Target, the protein-export protein SecB from Betaproteobacteria: MSENNDKPIFSIEKLYVKDLSLEVPGAPAVFKQQGTPQIEITMNNTAKPIEGDFYEVLVRATVTAKLEDTTIFLVEASQGGVFQIRNLSGEPLEMTLGIAAPNIIFPYLRETISEAVSKAGFPPVLLQPMNFEAVYRARKEEQSAPTEGGDATKH

Starting design, an 82-residue minibinder: GYRVEYDPDTGIADIFVKSNEDDTKELRKLALKIKKEVEKELKKEGYDVDDIRFYIYFLDSDGDYKIFRLDSDTDEVRLISQ

Here is the predicted structure of the unmutated complex.
């Protein structure tokens, strides 16, 4: 009984599409265009506390298909989740929010994007698996600007 | 600098690059340069680079990352397929 407050808790409380937009600005003429479109993908994953021990984690993707600088389609989606996280702090909490939660959300974002592109009249776009651990480490290195040699030589 | 994570079983190379460049054409040029450098390094290590799919992630200070897919035998960005 006294031990239940010491155990880490990580549970899914809600999963949802927070934002979804789809544009096909050149329809219907665009469907006759020839050539292989260039795909541009911009992503972001963020987390914020809500209240108590609940957090919202969002994974956002913007997928733009272009041919010779002309936009063929544009899809933006923000996939969200509310997670309860207890008895975690510091880096374990940061890793849960930056790695574990995004990994849970990402397959739903993949399907949201794929379905939207199909609704636009194009072959589906399937997002590849993401290495959120590598993204997390890259972000952490940026926040921790390199220090000189590790000693404090004062002049 | 950049970090390379290559899985020879899948033939996928994930490359992570810190950059605040917003110009997609400049990022595409950099992606091609990095792809060629990584191909050279993988060949030196004895890997077959003919069928590698490259995913290059440009991470900016705002936490956004732009993703480019390149194949080892072409300079074209392609749709991500099933």
């Amino acid at each position: 009984m006294s031990e239940n407050n010491d155990k880490p808790i990580f549970s899914i409380e809600k999963l949802y599409v927070k934002d979804l937009s789809l544009e096909v600005p050149g329809a219907p003429a665009v469907f006759k265009q020839q050539g292989t479109p260039q795909i541009e993908i911009t992503m972001n994953n963020t987390a914020k506390p809500i209240e108590g021990d609940f957090y919202e984690v969002l994974v956002r993707a913007t997928v733009t298909a272009k041919l010779e600088d002309t936009t063929i389609f544009l899809v933006e989606a923000s996939q969200g989740g509310v997670f309860q996280i207890r008895n975690l702090s510091g880096e374990p909490l940061e890793m849960t929010l930056g790695i574990a939660a995004p990994n849970i959300i990402f397959p739903y974002l993949r399907e949201t994007i794929s379905e939207a592109v199909s609704k636009a009249g194009f072959p589906p776009v399937l997002l590849q698996p993401m290495n959120f651990e590598a993204v997390y480490r890259a972000r952490k290195e940026e926040q921790s600007a390199p220090t000189e040699g590790g000693d404090a030589t004062k002049h | 600098g950049y970090r390379v994570e290559y899985d020879p079983d899948t033939g996928i190379a994930d490359i992570f690059v810190k950059s605040n460049e917003d110009d997609t054409k400049e990022l595409r040029k950099l992606a091609l340069k990095i792809k060629k450098e990584v191909e050279k390094e993988l060949k030196k290590e004895g890997y077959d680079v003919d069928d590698i799919r490259f995913y290059i992630y440009f991470l900016d200070s705002d936490g956004d990352y732009k993703i480019f897919r390149l194949d080892s035998d072409t300079d074209e960005v392609r749709l991500i397929s099933q």

The site combines a target strand running from Gln38 to Asn44, a loop around Met130, and a helix bearing Ala134, Val135, Arg137 and Glu141. The binder's fourth strand pairs with the target strand, while its first two strands face the helix. All structures and binding effects described here are computed, and none is measured. Replacements are always in the binder, and each mutant is built on and compared with the best design so far, called the baseline.

The first mutant combines Y57T and Y65M. Binder Tyr57 grazes target Met130. Binder Tyr65, on the fourth strand, pairs backbones with target Met43, rests against Met43, Asn44, Met130 and Val135, and hydrogen-bonds to Asn45. Should both replacements be made, predicted recognition continues about unaltered. Methionine keeps the pairing and packing, suggesting that the bond to Asn45 is dispensable, although the binder shifts position.

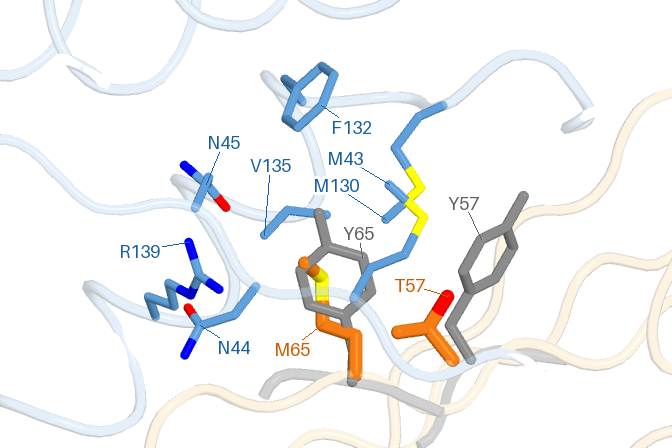
Y65M and Y57T near target Met43, Met130 and Val135, with old side chains gray, new ones orange and target residues blue. These views use one predicted model apiece and draw its polar contacts as dashes; the text counts only contacts that most of the models share.

K25R alters a first-helix lysine salt-bridged to target Asp69, and K66A trims a fourth-strand lysine that brushes target Ile41 and Thr42. On assessment, the mutant is predicted to underperform the baseline. It has no reliable modelled placement, so contacts cannot say which replacement is responsible.

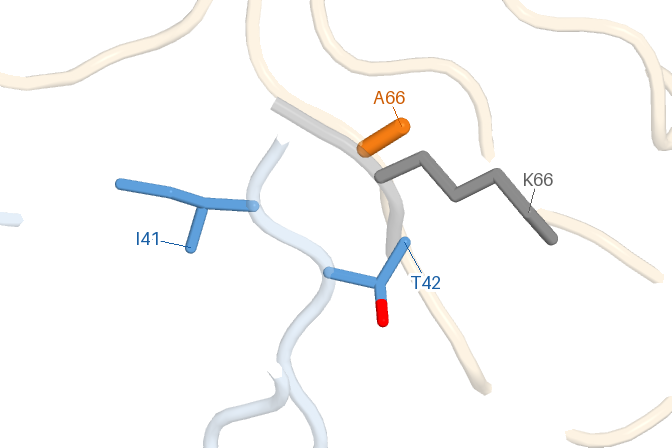
K66A beside target Ile41 and Thr42.

T24K replaces a helix threonine lying against target Glu40, and Y57M replaces the third-strand tyrosine near target Met130. In summary, the pair is a predicted setback. Lysine might be expected to suit a neighbouring glutamate, but no dependable complex emerges and the cause stays open.

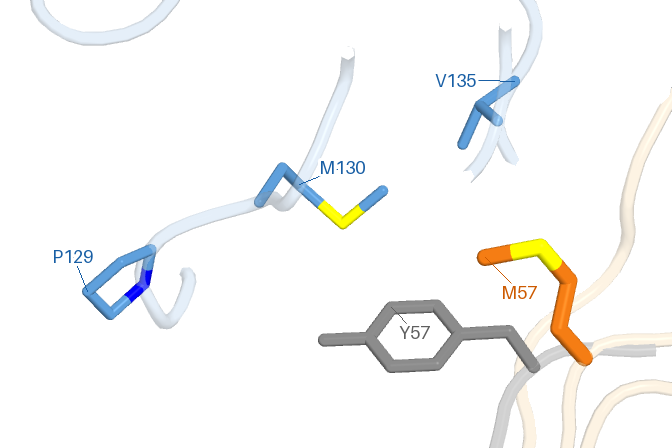
Y57M near target Pro129, Met130 and Val135.

G63Q, Y65S and V77I come together. Binder Gly63 hydrogen-bonds through its backbone to target Arg139, binder Tyr65 spans the target's strand and helix, and binder Val77 has no lasting contact. With these replacements, the binder is expected to bind far less avidly, and its placement becomes uncertain. Serine may be too small for the space tyrosine fills, or glutamine may crowd the glycine position.

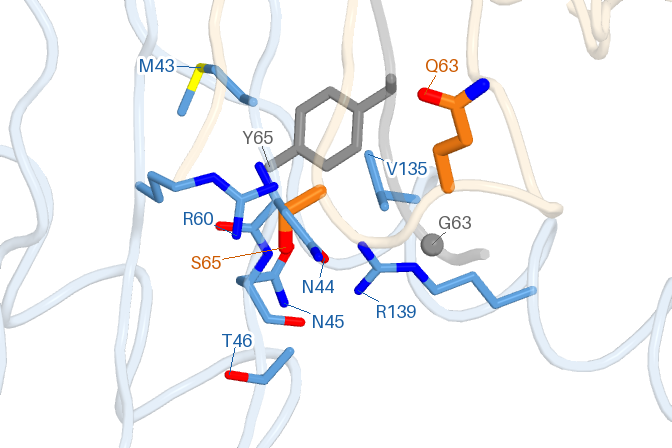
Y65S and G63Q, laid onto the earlier pose, near target Met43, Val135 and Arg139.

E5Q removes a first-strand charge paired with target Arg137, while D62E lengthens a loop residue that skims target Asn44. Should they be made, computed recognition stays much the same. Binder Gln5 only brushes target Ala134 and His155, so the lost salt bridge seems to contribute little.

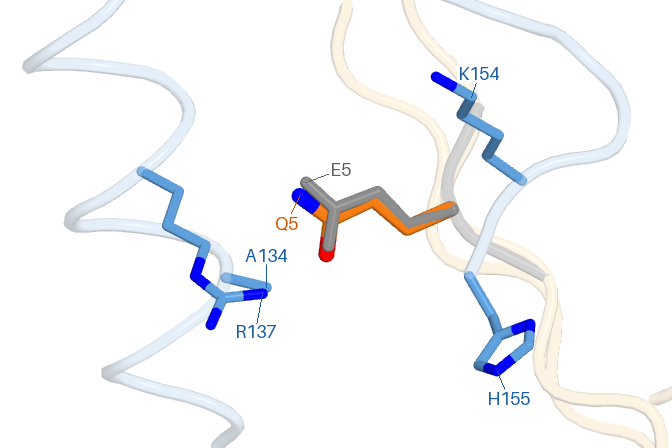
E5Q near target Ala134, Arg137 and His155, with the old binder laid onto the new pose.

K25G, I67F and L79Q change the lysine paired with target Asp69, a fourth-strand isoleucine against target Met43 and Met130, and a loop leucine against target Ile39. Assessed together, they are predicted to perform like the baseline. Binder Phe67 also reaches target Ile41 and Gln128, and binder Gln79 hydrogen-bonds to the backbone of target Ile41. These gains may be offset by the missing salt bridge or by glycine's poor fit in a helix.

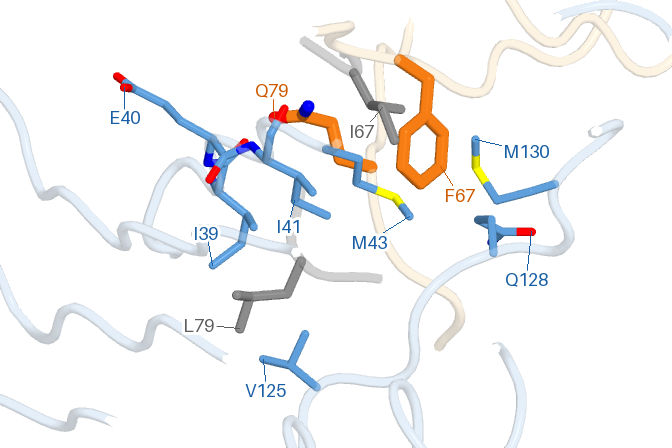
I67F and L79Q among target Ile39, Ile41, Met43 and Met130.

T24Y, K66N and L79F involve the threonine on target Glu40, the lysine skimming target Ile41 and Thr42, and the leucine on target Ile39. The prediction amounts to a neutral change. Binder Asn66 hydrogen-bonds to target Thr42, and binder Phe79 spreads across target Ile39, Ile41, Val125 and Leu126. The contacts do not explain why this brings no benefit.

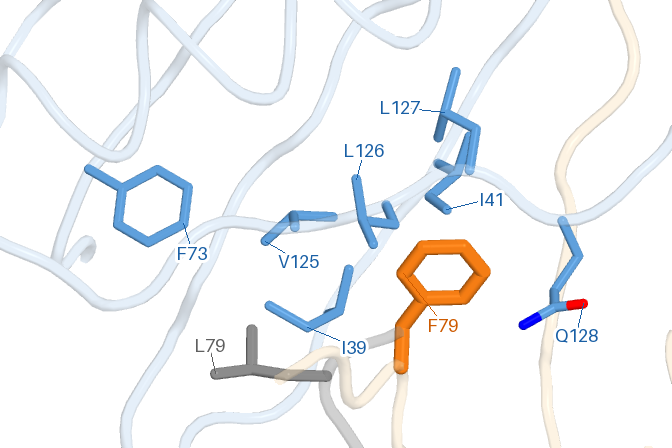
L79F among target Ile39, Ile41, Val125 and Leu126.

E5R reverses the charge paired with target Arg137, and D62L makes the loop residue near target Asn44 hydrophobic. With both, the modelled binder may well bind just as before. Binder Arg5 now sits close to a like charge, which is perhaps tolerated because long, flexible side chains can turn toward water.

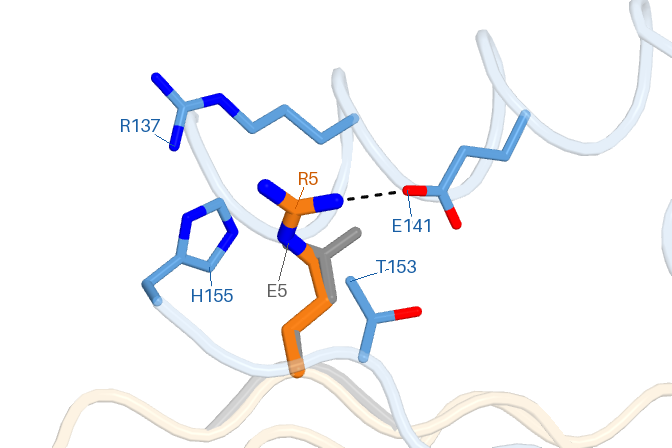
E5R near target Arg137 and Glu141, with the old binder laid onto the new pose.

R3Y replaces a first-strand arginine salt-bridged to target Glu141, and E41W replaces a helix glutamate with no lasting contact. Should both be made, predicted recognition improves, and this mutant becomes the baseline. Binder Tyr3 lies on target Ala138 and binder Trp41 on target Thr153, while binder Tyr2 and Val4 pair backbones with His155 and Thr153 in the target's tail. A small alanine plausibly leaves room for a ring against the helix, but neither replacement is tested alone.

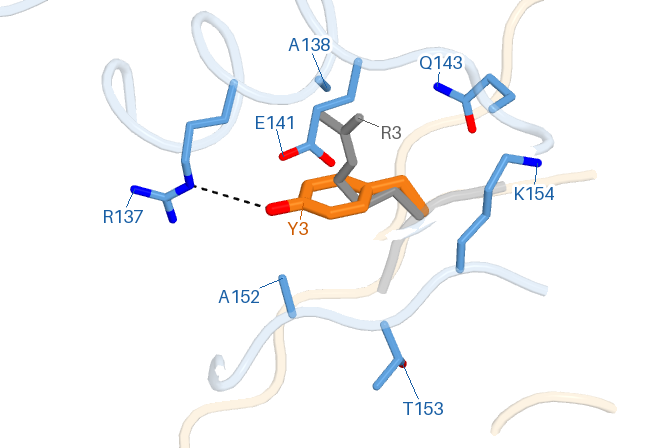
R3Y near target Ala138, Glu141 and Thr153, with the old binder laid onto the new pose.

L79P changes only the loop leucine resting on target Ile39. On assessment, the mutant is expected to perform like the baseline, and it is not kept. Proline touches target Ile39 and Ile41, and binder Ile80 and Gln82 gain backbone bonds to target Gln128 and Leu126. Losses elsewhere, including a salt bridge from binder Arg28 to target Glu40, may cancel the gains.

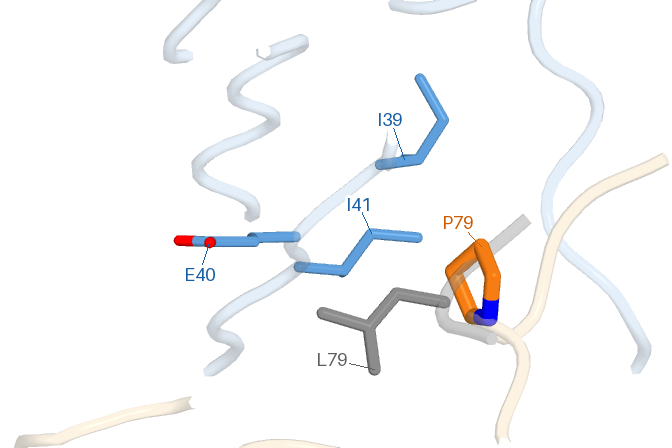
L79P beside target Ile39, Glu40 and Ile41.

Y65L shrinks the tyrosine that covers target Met43, Asn44, Met130 and Val135, and S81V replaces a loop serine lightly touching target Val125, Leu126 and Gln128. In sum, this is a predicted setback. No trustworthy bound arrangement is found, so reduced packing at binder position 65 is only a possible cause.

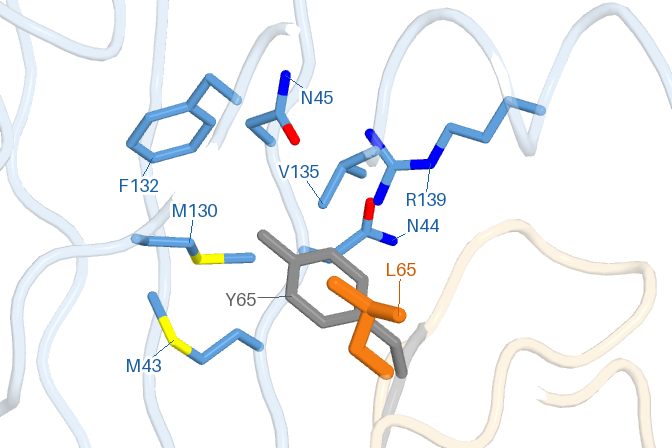
Y65L among target Met43, Asn44, Met130 and Val135.

T24E changes the threonine on target Glu40, and I80Y changes a loop isoleucine that has no persistent contact in this baseline. With the two, the binder is expected to bind about as avidly as before. Binder Tyr80 settles on target Ile39 and Val125, but binder Glu24 faces the negative charge of target Glu40, so packing and repulsion may balance.

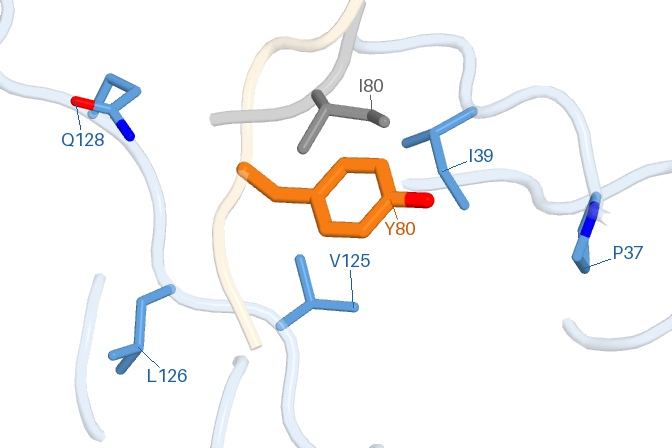
I80Y near target Ile39 and Val125, with the old binder laid onto the new pose.

G1Y, Y2S and K66Y affect two regions. Binder Gly1 grazes target His155, binder Tyr2 packs and pairs backbones with that histidine, and binder Lys66 rests on target Thr42. Should all three be made, predicted recognition deteriorates sharply. With no credible placement, disruption at the binder's amino terminus cannot be separated from crowding beside the paired strands.

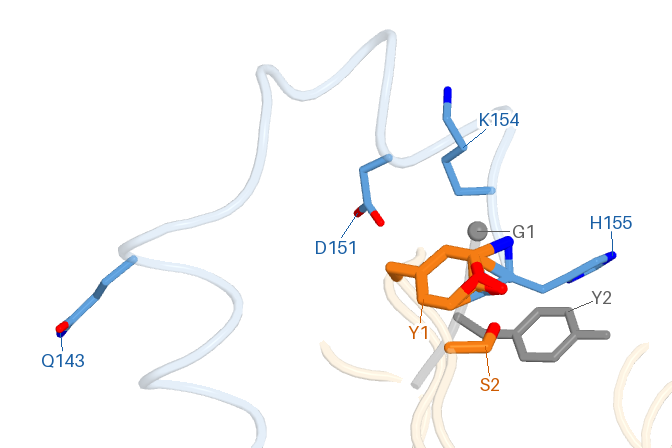
Y2S and G1Y near target Lys154 and His155.

Y3K, D64E and I67V all alter interface residues. Binder Tyr3 covers target Ala138; binder Asp64 touches target Thr42, hydrogen-bonds to Asn44 and forms a salt bridge with Arg60; binder Ile67 pairs with target Ile41 and packs against it, Met43 and Met130. Assessed as a set, they are predicted to underperform the baseline by a wide margin. The complex is too uncertain to read, though lost hydrophobic packing and a displaced carboxylate are both plausible causes.

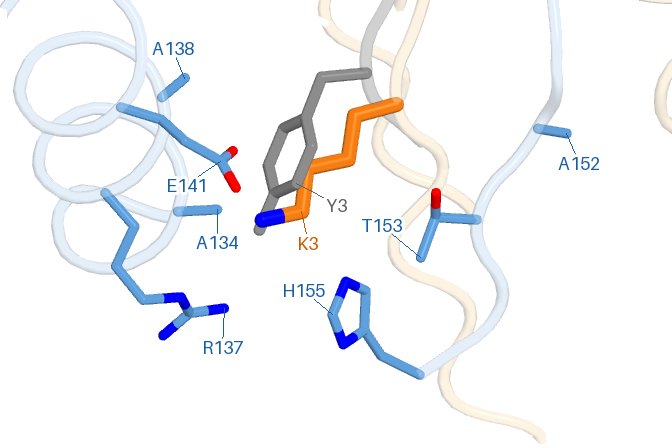
Y3K near target Arg137, Ala138 and Glu141.

Y65L, L79P and S81V revisit the tyrosine between target Met43 and Val135, the leucine on target Ile39 and the serine near target Val125. The computed verdict is an improvement, and all three enter the baseline. Binder Leu65 retains the backbone bond to target Met43 and the contact with Val135, binder Val81 nestles against target Ile41 and Val125, and binder Ile80 pairs with target Gln128. L79P alone is neutral and the other two without it are a setback, so the benefit depends on the combination. Proline may shape the loop so that valine reaches its hydrophobic partners.

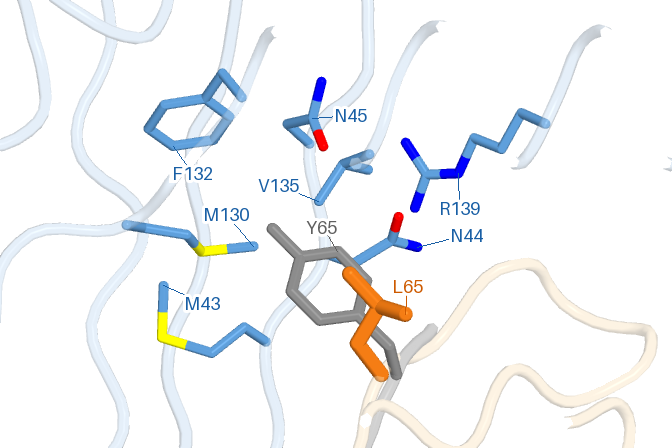
Y65L beside target Met43, Met130 and Val135.

Y57M, D64Y and Q82R replace a tyrosine now on target Val135, the aspartate at target Thr42 and Asn44, and the terminal glutamine paired with target Leu126. With these, the modelled binder may well bind much less avidly. Binder Tyr64 still packs but loses the hydrogen bond to target Asn44, binder Met57 and Arg82 make only glancing contacts, and the backbone bonds to target Leu126 and Gln128 disappear. Losing several anchors at once probably explains the size of the drop.

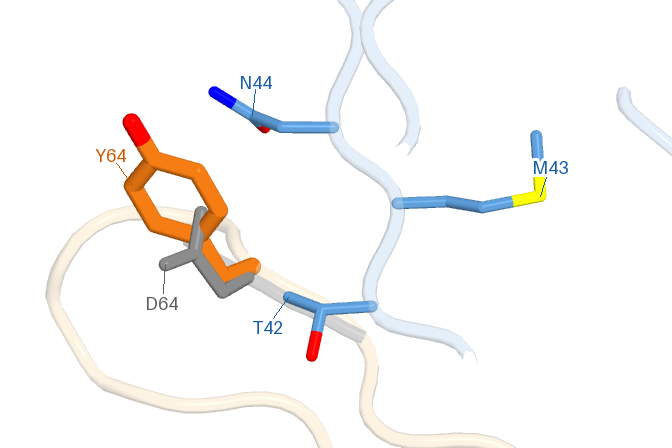
D64Y beside target Thr42, Met43 and Asn44.

I80P replaces a loop isoleucine whose contact is a backbone bond to target Gln128. Should it be made, recognition is predicted to improve, so it joins the baseline. Binder Pro80 preserves that bond and adds packing against target Ile41, while binder Asp64 regains its salt bridge to target Arg60. Consecutive prolines likely stiffen the loop in a shape that fits the target.

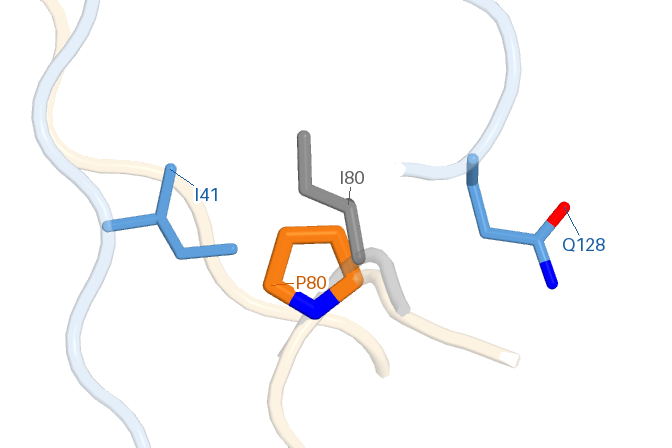
I80P beside target Ile41 and Gln128.

Y2F removes the hydroxyl from the tyrosine at target His155, and L59M changes a third-strand leucine that skims target Arg139. On assessment, the mutant is predicted to outperform the baseline and takes its place. Binder Phe2 has no stable contact, and binder Met59 only brushes target Ala138 and Glu142, so local contacts do not explain the gain. It may be indirect, since binder Asp14 now meets target Ala134 and binder Val81 meets target Ile41.

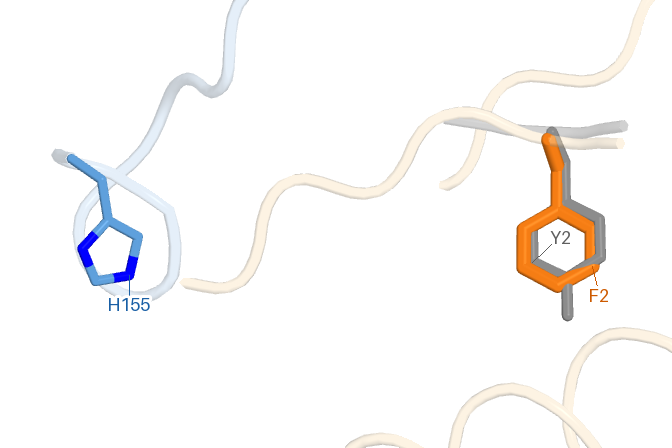
Y2F near target His155.

R28T shortens a helix arginine grazing target Gln38 and Glu40, and I67T puts a polar group where isoleucine lies against target Met43 and Met130. In summary, the pair is a predicted setback. Binder Thr28 makes no lasting contact, and binder Thr67 keeps its backbone bond to target Ile41 but loses both methionines. That hydrophobic patch probably needs a larger nonpolar partner, although R28T may share the blame.

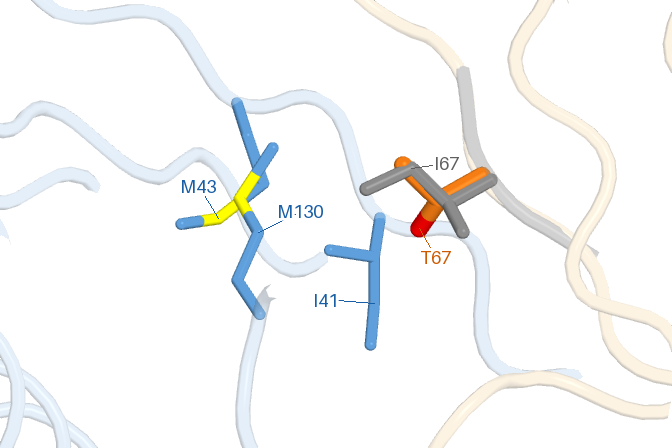
I67T among target Ile41, Met43 and Met130.

The best design overall carries Y2F, R3Y, E41W, L59M, Y65L, L79P, I80P and S81V. It is predicted to be far better than the start, with a confidently modelled interface.

Final sequence: GFYVEYDPDTGIADIFVKSNEDDTKELRKLALKIKKEVEKWLKKEGYDVDDIRFYIYFMDSDGDLKIFRLDSDTDEVRPPVQ

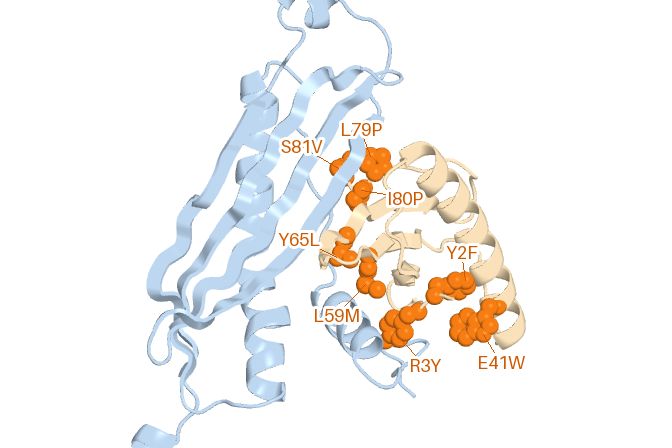
The whole final complex, with the target pale blue, the binder pale orange and side chains that differ from the start as orange spheres.

The predictions favor a binder whose fourth strand pairs with the backbone of target Ile41 and Met43. Along that strand, the best design keeps glycine at 63, aspartate at 64 for target Asn44 and Arg60, and sizeable hydrophobic residues at 65 and 67. Leucine at 65 succeeds in company with binder Pro79 and Val81. In the terminal loop, prolines at 79 and 80 followed by valine suit target Ile39, Ile41 and Val125, while the loop's backbone bonds to target Leu126 and Gln128. Against the target helix, the favored design places aromatic rings at 3 and 16 over target Ala134, Val135 and Ala138, whereas charge at binder position 5 appears to matter little.

The predictions disfavor mutants with small or polar residues at binder positions 65 and 67, substitutes for binder Gly63 or Asp64, or no ring at 2 or 3, though each warning comes from combined replacements. Extra contacts alone often leave predicted binding unchanged, and a replacement that is neutral by itself can still help alongside others.